# Residue replacements in an antibody against rabbit alpha-2-HS-glycoprotein

The target is a cystatin fetuin-A-type domain of rabbit alpha-2-HS-glycoprotein: YREHNCDDPEAEQVALLAVDHINNHLQQGYKHILNRIDKVKVWPRRPTGEVYELEIDTLETTCHALDPTPLANCSVRQVTQHAVEGDCDFHVLKQDGQFTVLSAKCD

The starting antibody Fv, numbered sequentially along each chain, is: VH: QVQLVQSGAEVKKPGASVKVSCKASGYTSTSQYMNWVRQAPGQGLEWMGWIVARYASTDYAQKVQGRVTMTADTSTSTAYMDLRSLRSDDTAVYYCARRDYKDGGRTMDVWGQGTTVTVSS VL: DIVMTQTPLSLSVTPGQPASISCKSSQSLLGSSGKNRLYWYLQKPGQPPQLLIYEASNRFSGVPDRFSGSGSGTDFTLKISRVEAEDVGIYYCMQYLRKRYTFGQGTKVEIK

Here is the predicted structure of the unmutated complex.
């Protein structure tokens, strides 16, 4: 594998896709917003494509998991609600310029 | 190269407040966590809290909840820790420490030089 | 809050001999991702703490290989295979599983 720059716009694009995937599969709790990307590893995939392995840090928002409100309209949970941090690991396939979430897990 | 430079030593009386600053250089992300850790003379390390500047999101240690406010000014890359209603047992060296940017993402890898706060009558 | 308990609190070591420090947590530090959220720091006299080990067993960049961490769940160990004079200081374990960092009491290591 190779390490990828966490500050690269492509890394952010992949991370946002991964967070959206998690939020769309939540059944309870609160939706997550991307805070920072802690690590990006890129693995070659046979016969073509690349797999991005991401470690990301998220914060809980005020929007419940099943709330249809767009994430952009959700606020980060306040100090009095004790901000809750997500620790998430993702595998995302890049193939033919397209990204597909292969797996996603937050603690 | 990341550096954290803290404000100078403070001498305070019981009941006063102190505000310690921590100026960061060598990075620009507002999504960084800044931790505050103190150490009383001859004692161990005590975590006080962290702040994420981008969201003004904080978490505080139970012992100082209600007496501490952590803030950040993104335009100056400076974090602040304001501790109120000082008592003699708040005498300590106060460190700022950033959460690491790389492997693990939960450690404190860069520390400020420390700020001595003395509370005496 | 998760309580971190270190033993011993003080350790006097002959140069070149091994040292071992135990850290026990009041709750498992094993996250659902399989990572143990346990970290070791050394505070040398007059200095801020410095990171030695992250996620129980990984040496931080620039840390000599005589330092090793092991353990999982609630029981963790830091070992120094051969103590050198520069290893003098106070060693802390620290946890950050989900919320609120907590440190152990510290273990003072000195040369006898």
């Amino acid at each position: 594998y190779r390490e990828h720059n966490c500050d690269d716009p492509e890394a952010e694009q992949v991370a946002l896709l991964a967070v959206d995937h998690i939020n769309n599969h939540l059944q309870q709790g609160y939706k997550h917003i991307l805070n920072r990307i802690d690590k990006v590893k890129v693995w070659p995939r046979r016969p073509t494509g690349e797999v991005y392995e991401l470690e990301i840090d998220t914060l809980e928002t005020t929007c419940h998991a099943l709330d249809p409100t767009p994430l952009a309209n959700c606020s980060v949970r306040q100090v009095t609600q004790h901000a809750v941090e997500g620790d998430c690991d993702f595998h995302v396939l890049k193939q033919d310029g397209q990204f597909t979430v292969l797996s996603a897990k937050c603690d | 190269q990341v550096q954290l430079v803290q404000s100078g030593a403070e001498v305070k009386k019981p009941g006063a407040s102190v505000k310690v600053s921590c100026k960061a250089s060598g990075y620009t992300s507002t999504s960084q966590y800044m931790n505050w850790v103190r150490q009383a003379p001859g004692q161990g390390l005590e975590w006080m809290g962290w702040i994420v500047a981008r969201y003004a999101s904080t978490d505080y240690a139970q012992k100082v909840q209600g007496r501490v406010t952590m803030t950040a000014d993104t335009s100056t890359s400076t974090a602040y820790m304001d501790l109120r209603s000082l008592r003699s047992d708040d005498t300590a060296v106060y460190y700022c420490a950033r959460r690491d940017y790389k492997d693990g993402g939960r450690t404190m890898d860069v520390w400020g030089q420390g700020t001595t706060v003395t509370v005496s009558s | 809050d998760i309580v971190m308990t270190q033993t011993p609190l003080s350790l006097s070591v002959t140069p070149g001999q091994p040292a071992s420090i135990s850290c026990k947590s009041s709750q498992s530090l094993l996250g659902s991702s399989g990572k143990n959220r346990l970290y070791w720091y050394l505070q040398k006299p007059g200095q801020p703490p410095q990171l030695l080990i992250y996620e129980a067993s990984n040496r931080f960049s620039g840390v000599p290989d005589r330092f090793s961490g092991s353990g999982s769940g609630t029981d963790f160990t830091l070992k120094i295979s051969r103590v050198e004079a520069e290893d003098v200081g106070i060693y802390y374990c620290m946890q950050y599983l989900r919320k609120r960092y907590t440190f152990g009491q510290g273990t003072k290591v000195e040369i006898k």

All structures and binding effects here are predicted by computation, and none is measured.

## Phenylalanine, histidine and lysine in place of heavy Tyr33, Tyr55 and Arg106

The predicted effect is strongly negative against the starting design, which remains the reference, meaning the best design so far. Originally, heavy Tyr33 in CDR-H1 hydrogen-bonds to target Asn35 and Asp57, heavy Tyr55 in CDR-H2 rests on target Ile33, Asn35, Leu59 and Val76, and heavy Arg106 in CDR-H3 pairs with target Asp87. The variant has no reliable pose to show which change matters.

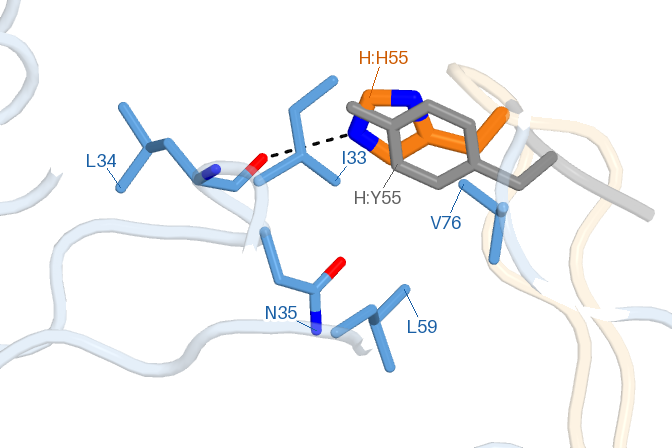
Histidine (orange) in place of heavy Tyr55 (gray), with target Ile33, Leu59 and Val76 (blue). Throughout, dashed lines are the polar contacts of just the one model drawn; some don't hold up in repeat predictions, and the text doesn't count them.

## Glutamate in place of heavy Asp100, phenylalanine in place of heavy Asp103 and Met108

This CDR-H3 step is predicted to be neutral and is not kept. Heavy residue 100 still binds target Arg36 through its backbone, which either acid can supply. The other two positions make no lasting target contact before or after.

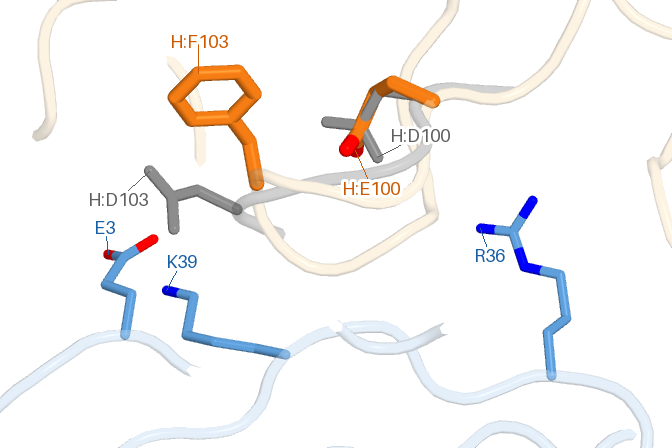
Glutamate and phenylalanine at heavy 100 and 103, with target Glu3, Arg36 and Lys39.

## Histidine in place of heavy Tyr55, phenylalanine and lysine in place of light Ser32 and Arg37

Predicted binding hardly changes, so the reference stands. The smaller histidine leaves target Ile33 but still covers Leu59 and Val76. In CDR-L1, phenylalanine keeps the backbone hydrogen bond to target Asp107, and lysine preserves the salt bridge to target Asp87.

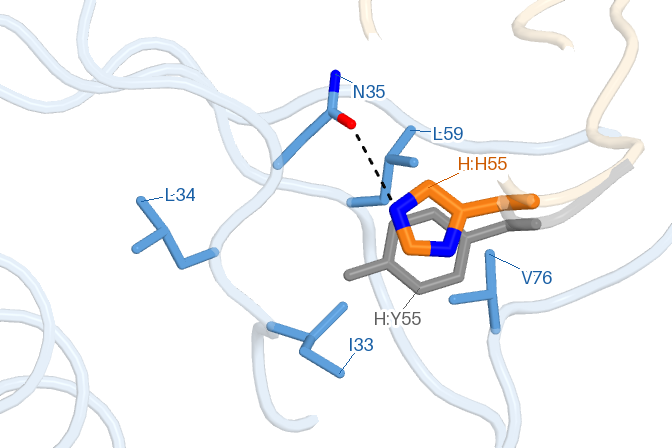
Histidine at heavy 55, with target Asn35, Leu59 and Val76.

## Lysine in place of heavy Tyr33, arginine and tyrosine in place of light Ser32 and Arg37

A large negative effect is predicted, and the replacements are dropped. Tyrosine lacks the charge that pairs light Arg37 with target Asp87, and lysine removes the ring lying against target Asp57. Either may contribute, but the new pose is uncertain.

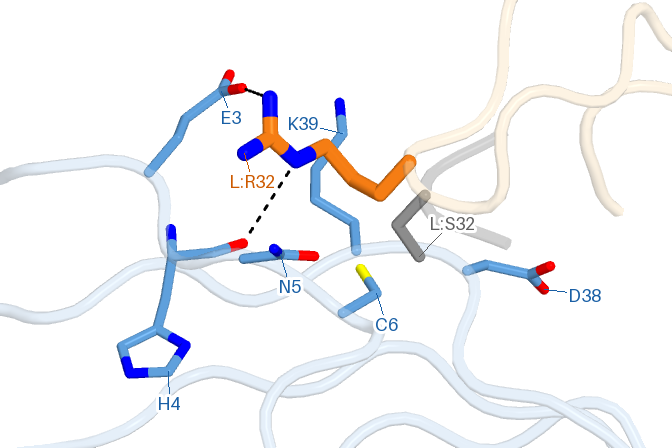
Arginine at light 32, with target Glu3, Asp38 and Lys39 and the old binder overlaid on the new pose.

## Threonine in place of heavy Tyr33, lysine and tyrosine in place of light Ser32 and Ser33

The predicted effect is negative, leaving the reference unchanged. Threonine is probably too short to reproduce the tyrosine's hydrogen bonds, and light residue 32 loses the hydroxyl that binds target Asp107. No dependable pose is available to confirm either explanation.

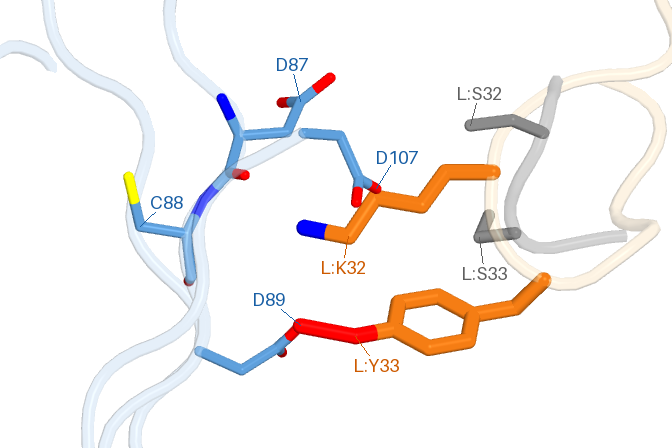
Lysine and tyrosine at light 32 and 33, with target Asp89 and Asp107 and the old binder overlaid.

## Histidine and tryptophan in place of heavy Tyr101 and Gly105, leucine in place of light Lys99

This step is discarded with a strongly negative predicted effect. In the reference, heavy Tyr101 hydrogen-bonds to target Asp7, while heavy Gly105 and light Lys99 only graze the target. Tryptophan may crowd CDR-H3, though the variant cannot be placed reliably.

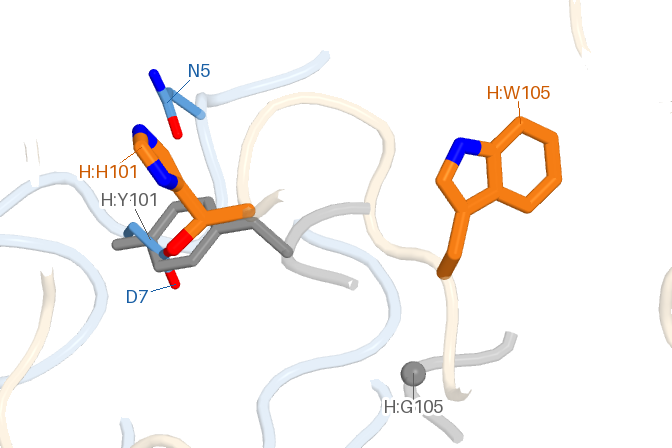
Histidine and tryptophan at heavy 101 and 105, with target Asn5 and Asp7 and the old binder overlaid.

## Valine and isoleucine in place of heavy Tyr55 and Thr58, asparagine in place of light Tyr96

Again the prediction is strongly negative, and the reference holds. Valine may be too small to span the target's Leu59 and Val76 patch, and asparagine too short to inherit the CDR-L3 hydrogen bond to target Glu85. The new contacts are unresolved.

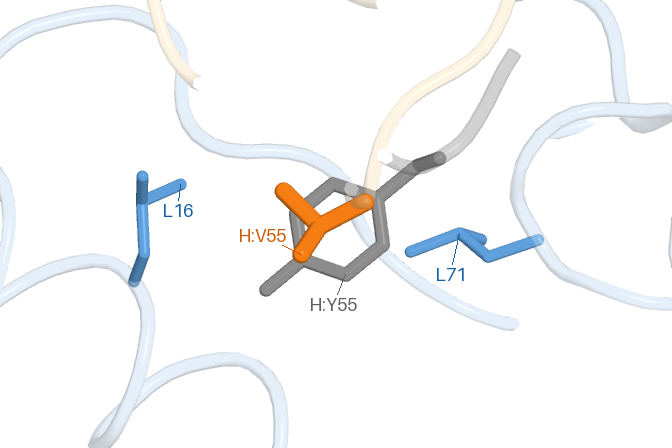
Valine at heavy 55, with target Leu16 and Leu71 and the old binder overlaid.

## Arginine, isoleucine and phenylalanine in place of heavy Tyr33, Val52 and Asp103

Together these have a large negative predicted effect and are set aside. Of the original residues, only heavy Tyr33 contacts the target substantially, but without a trustworthy pose the loss cannot be assigned to it.

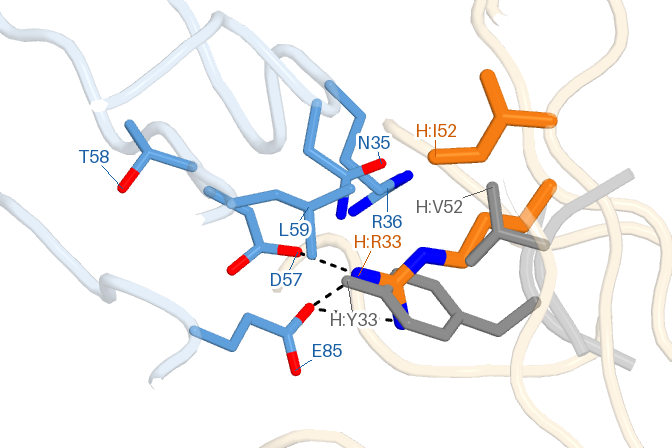
Arginine and isoleucine at heavy 33 and 52, with target Asn35, Asp57 and Glu85.

## Phenylalanine and lysine in place of heavy Tyr33 and Arg54, proline in place of light Arg100

The predicted effect is positive, and this design becomes the reference. Lacking a hydroxyl, heavy Phe33 gives up the hydrogen bonds to target Asn35 and Asp57 and lies against Asp57, Leu59 and Glu85. The lysine and proline make no lasting contact where the arginines made marginal ones.

Elsewhere, heavy Trp50 gains packing against target Glu85, and heavy Arg99 a salt bridge to target Asp87. The benefit may lie in this rearrangement, and no single replacement can claim it.

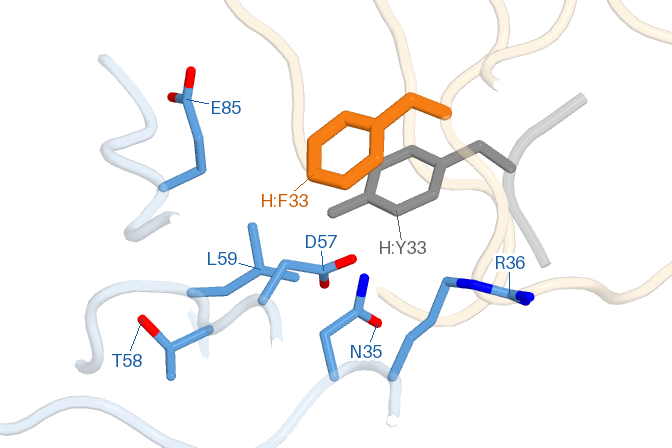
Phenylalanine at heavy 33, with target Asp57, Leu59 and Glu85.

## Asparagine, threonine and arginine in place of light Ser32, Ser33 and Leu97

All three are carried forward, with a positive predicted effect. Where light Ser33 engages only target Asp89, threonine packs against Asp89, Lys105, Cys106 and Asp107 and hydrogen-bonds to the last. Light Asn32 reaches the backbone of target Cys106, while light Arg97 largely loses the leucine's contact with target Asp107. A closer fit of CDR-L1 to this strand plausibly explains the gain.

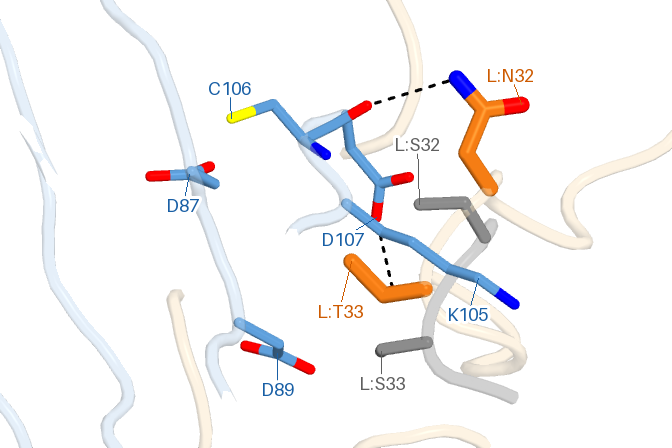
Asparagine and threonine at light 32 and 33, with target Asp89, Lys105, Cys106 and Asp107.

## Histidine and alanine in place of heavy Tyr55 and Ser57, lysine in place of light Arg37

A positive predicted effect makes this the new reference. Histidine retains the packing on target Leu59 and Val76, and alanine gives up a hydrogen bond to the backbone of target Arg77. Lysine moves the salt bridge from target Asp87 to Asp107, and heavy Asp59 gains contact with target His82.

The same histidine and lysine appear in an earlier neutral step, so their value may depend on the surrounding sequence, or the alanine may matter.

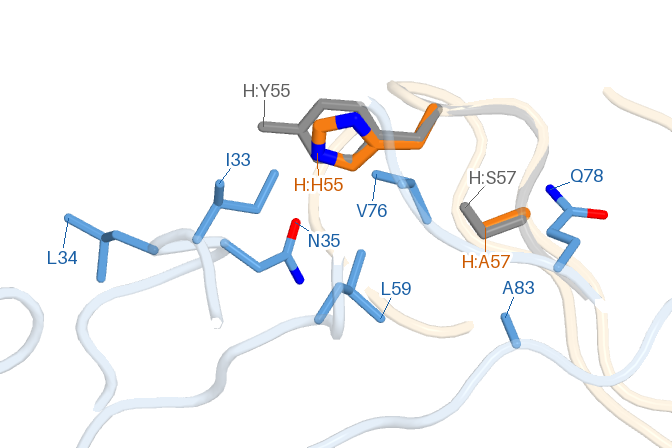
Histidine and alanine at heavy 55 and 57, with target Leu59, Val76, Gln78 and Ala83.

## Leucine and serine in place of heavy His55 and Asp59, asparagine in place of light Lys35

The prediction is negative, and none is retained. Leucine keeps the hydrophobic contacts, but serine loses the hydrogen bond to target His82, and neutral asparagine forfeits salt bridges to target Glu55 and Asp89. These polar losses are the likelier cause.

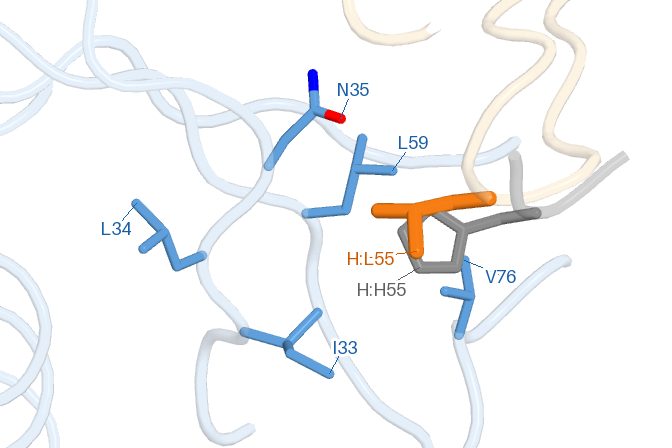
Leucine at heavy 55, with target Asn35, Leu59 and Val76.

## Arginine, leucine and asparagine in place of heavy Phe33, Lys54 and Ala56

With a neutral predicted effect, the reference stays. Arginine trades ring packing for a salt bridge to target Asp57 and hydrogen bonds to the target backbone at Thr58 and Glu85. The other two positions keep their contacts. CDR-H2 loses bonds to target His82 and Ala83, perhaps offsetting the new ones.

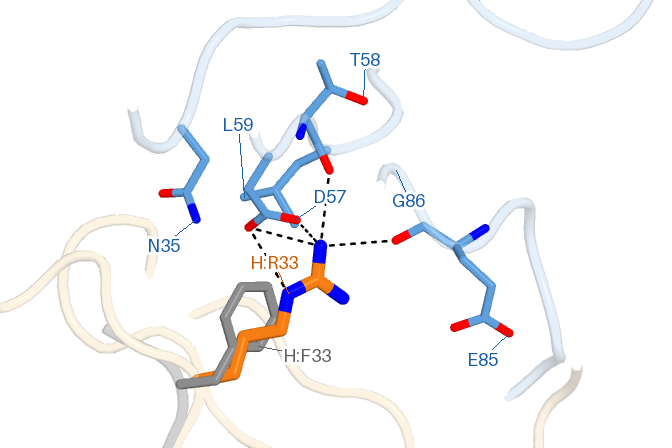
Arginine at heavy 33, with target Asp57, Thr58 and Glu85.

## Valine and lysine in place of heavy Thr58 and Arg99, lysine in place of light Gly31

The predicted effect is strongly negative, and the step is dropped. Valine preserves the backbone bond to target Ala83, and light Lys31 gains a salt bridge to target Asp87. Heavy Lys99, however, shifts from target Asp87 to Glu85 and sits close to Arg36. Repulsion there may explain why heavy Ser29 and Ser31 lose contacts with target Arg36 and Asn35.

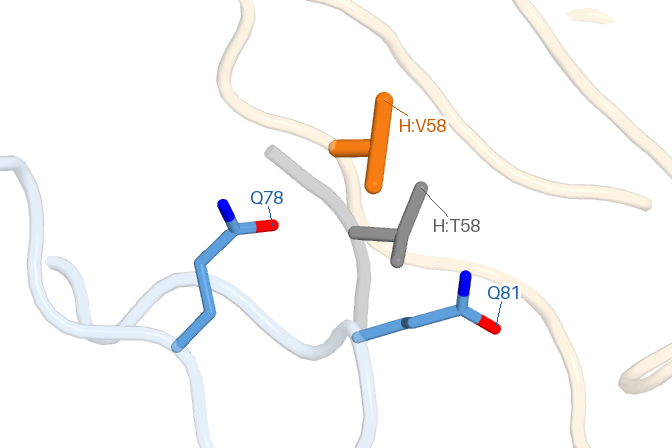
Valine at heavy 58, with target Gln78 and Gln81.

## Asparagine and tryptophan in place of heavy Val52 and Thr58, glutamate in place of light Thr33

Here the predicted effect is negative, so the reference is kept. The pose shifts, with asparagine bonding to target Asn35 and tryptophan lying on target Gln78 and Gln81. Glutamate loses the threonine's hold on target residues 105 to 107 and approaches target Glu53 and Asp89, where like charges probably repel.

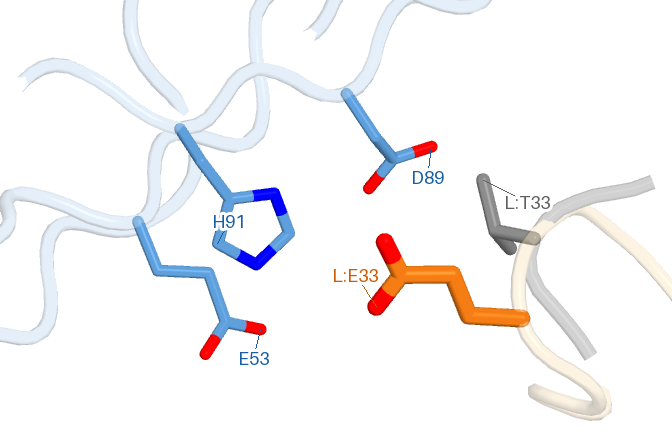
Glutamate at light 33, with target Glu53, Asp89 and His91 and the old binder overlaid.

## Asparagine and leucine in place of heavy Gln32 and Thr107, leucine in place of light Phe60

No appreciable change is predicted, and these are not adopted. In CDR-H1, asparagine hydrogen-bonds to target Arg36 where glutamine packs against it, apparently an even trade. The other two positions have no steady partner on the target in either design.

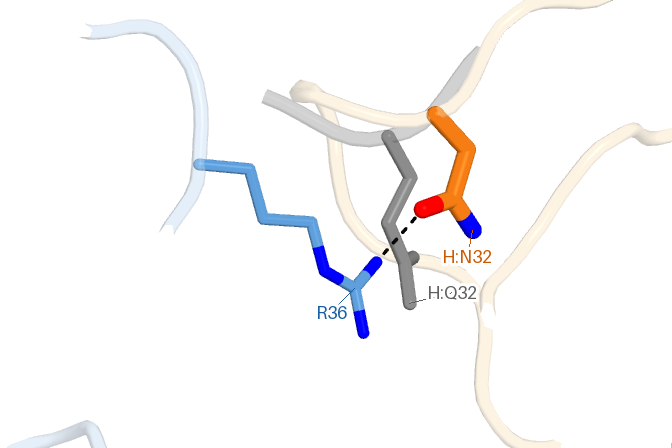
Asparagine at heavy 32, with target Arg36.

## Glutamate and tyrosine in place of heavy Tyr27 and Ser31, arginine in place of light Gly31

A large negative predicted effect leaves the reference in place. Heavy Ser31 fits against target Asn35 and hydrogen-bonds to Arg36, whereas the other two original residues only brush the target. Tyrosine may be too bulky for the serine's site, but the pose is too uncertain to tell.

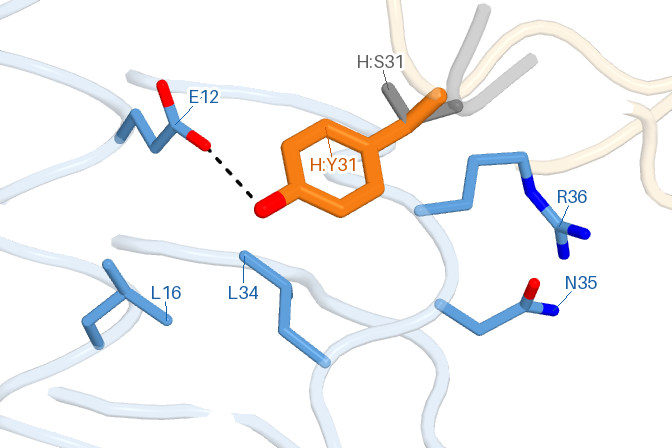
Tyrosine at heavy 31, with target Leu34, Asn35 and Arg36 and the old binder overlaid.

## The final design and what the target favors

The best design carries heavy Phe33, Lys54, His55 and Ala57 with light Asn32, Thr33, Lys37, Arg97 and Pro100: VH: QVQLVQSGAEVKKPGASVKVSCKASGYTSTSQFMNWVRQAPGQGLEWMGWIVAKHAATDYAQKVQGRVTMTADTSTSTAYMDLRSLRSDDTAVYYCARRDYKDGGRTMDVWGQGTTVTVSS VL: DIVMTQTPLSLSVTPGQPASISCKSSQSLLGNTGKNKLYWYLQKPGQPPQLLIYEASNRFSGVPDRFSGSGSGTDFTLKISRVEAEDVGIYYCMQYRRKPYTFGQGTKVEIK

Its predicted binding is far better than that of the start, and its interface is modelled with moderate confidence.

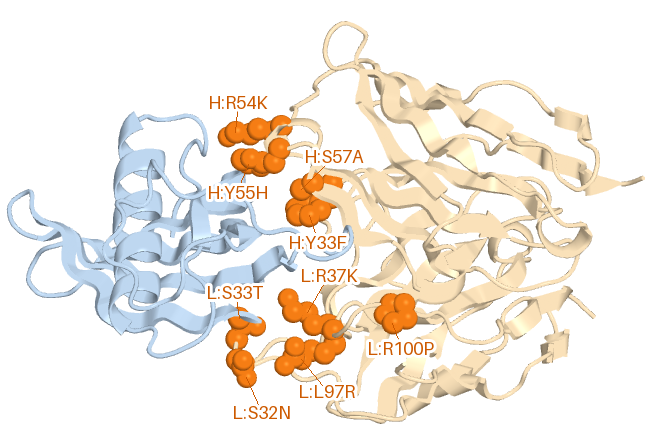
The final complex, with the target pale blue, the binder pale orange and the replaced side chains as orange spheres.

The predictions favor positive side chains facing the target's acidic strands: heavy Arg99 at Asp87, heavy Arg106 at Asp38 and Asp89, light Lys35 at Glu55 and Asp89, light Lys37 at Asp107, and light Lys99 at Glu85. Small, neutral polar residues suit light 32 and 33, beside target Cys106 and Asp107, and heavy 29 and 31, beside target Asn35 and Arg36.

Around target Leu59 and Val76, they favor rings that pack, namely phenylalanine at heavy 33 and histidine at heavy 55, although arginine at heavy 33 is tolerated in one setting. Heavy Thr58 and Asp59 secure the target loop at Ala83 and His82 through hydrogen bonds.

They disfavor an acid at light 33, loss of charge at light 35, bulk at heavy 31, and lysine in place of heavy Arg99 or Arg106. Because every replacement comes with two others, each of these preferences remains an inference.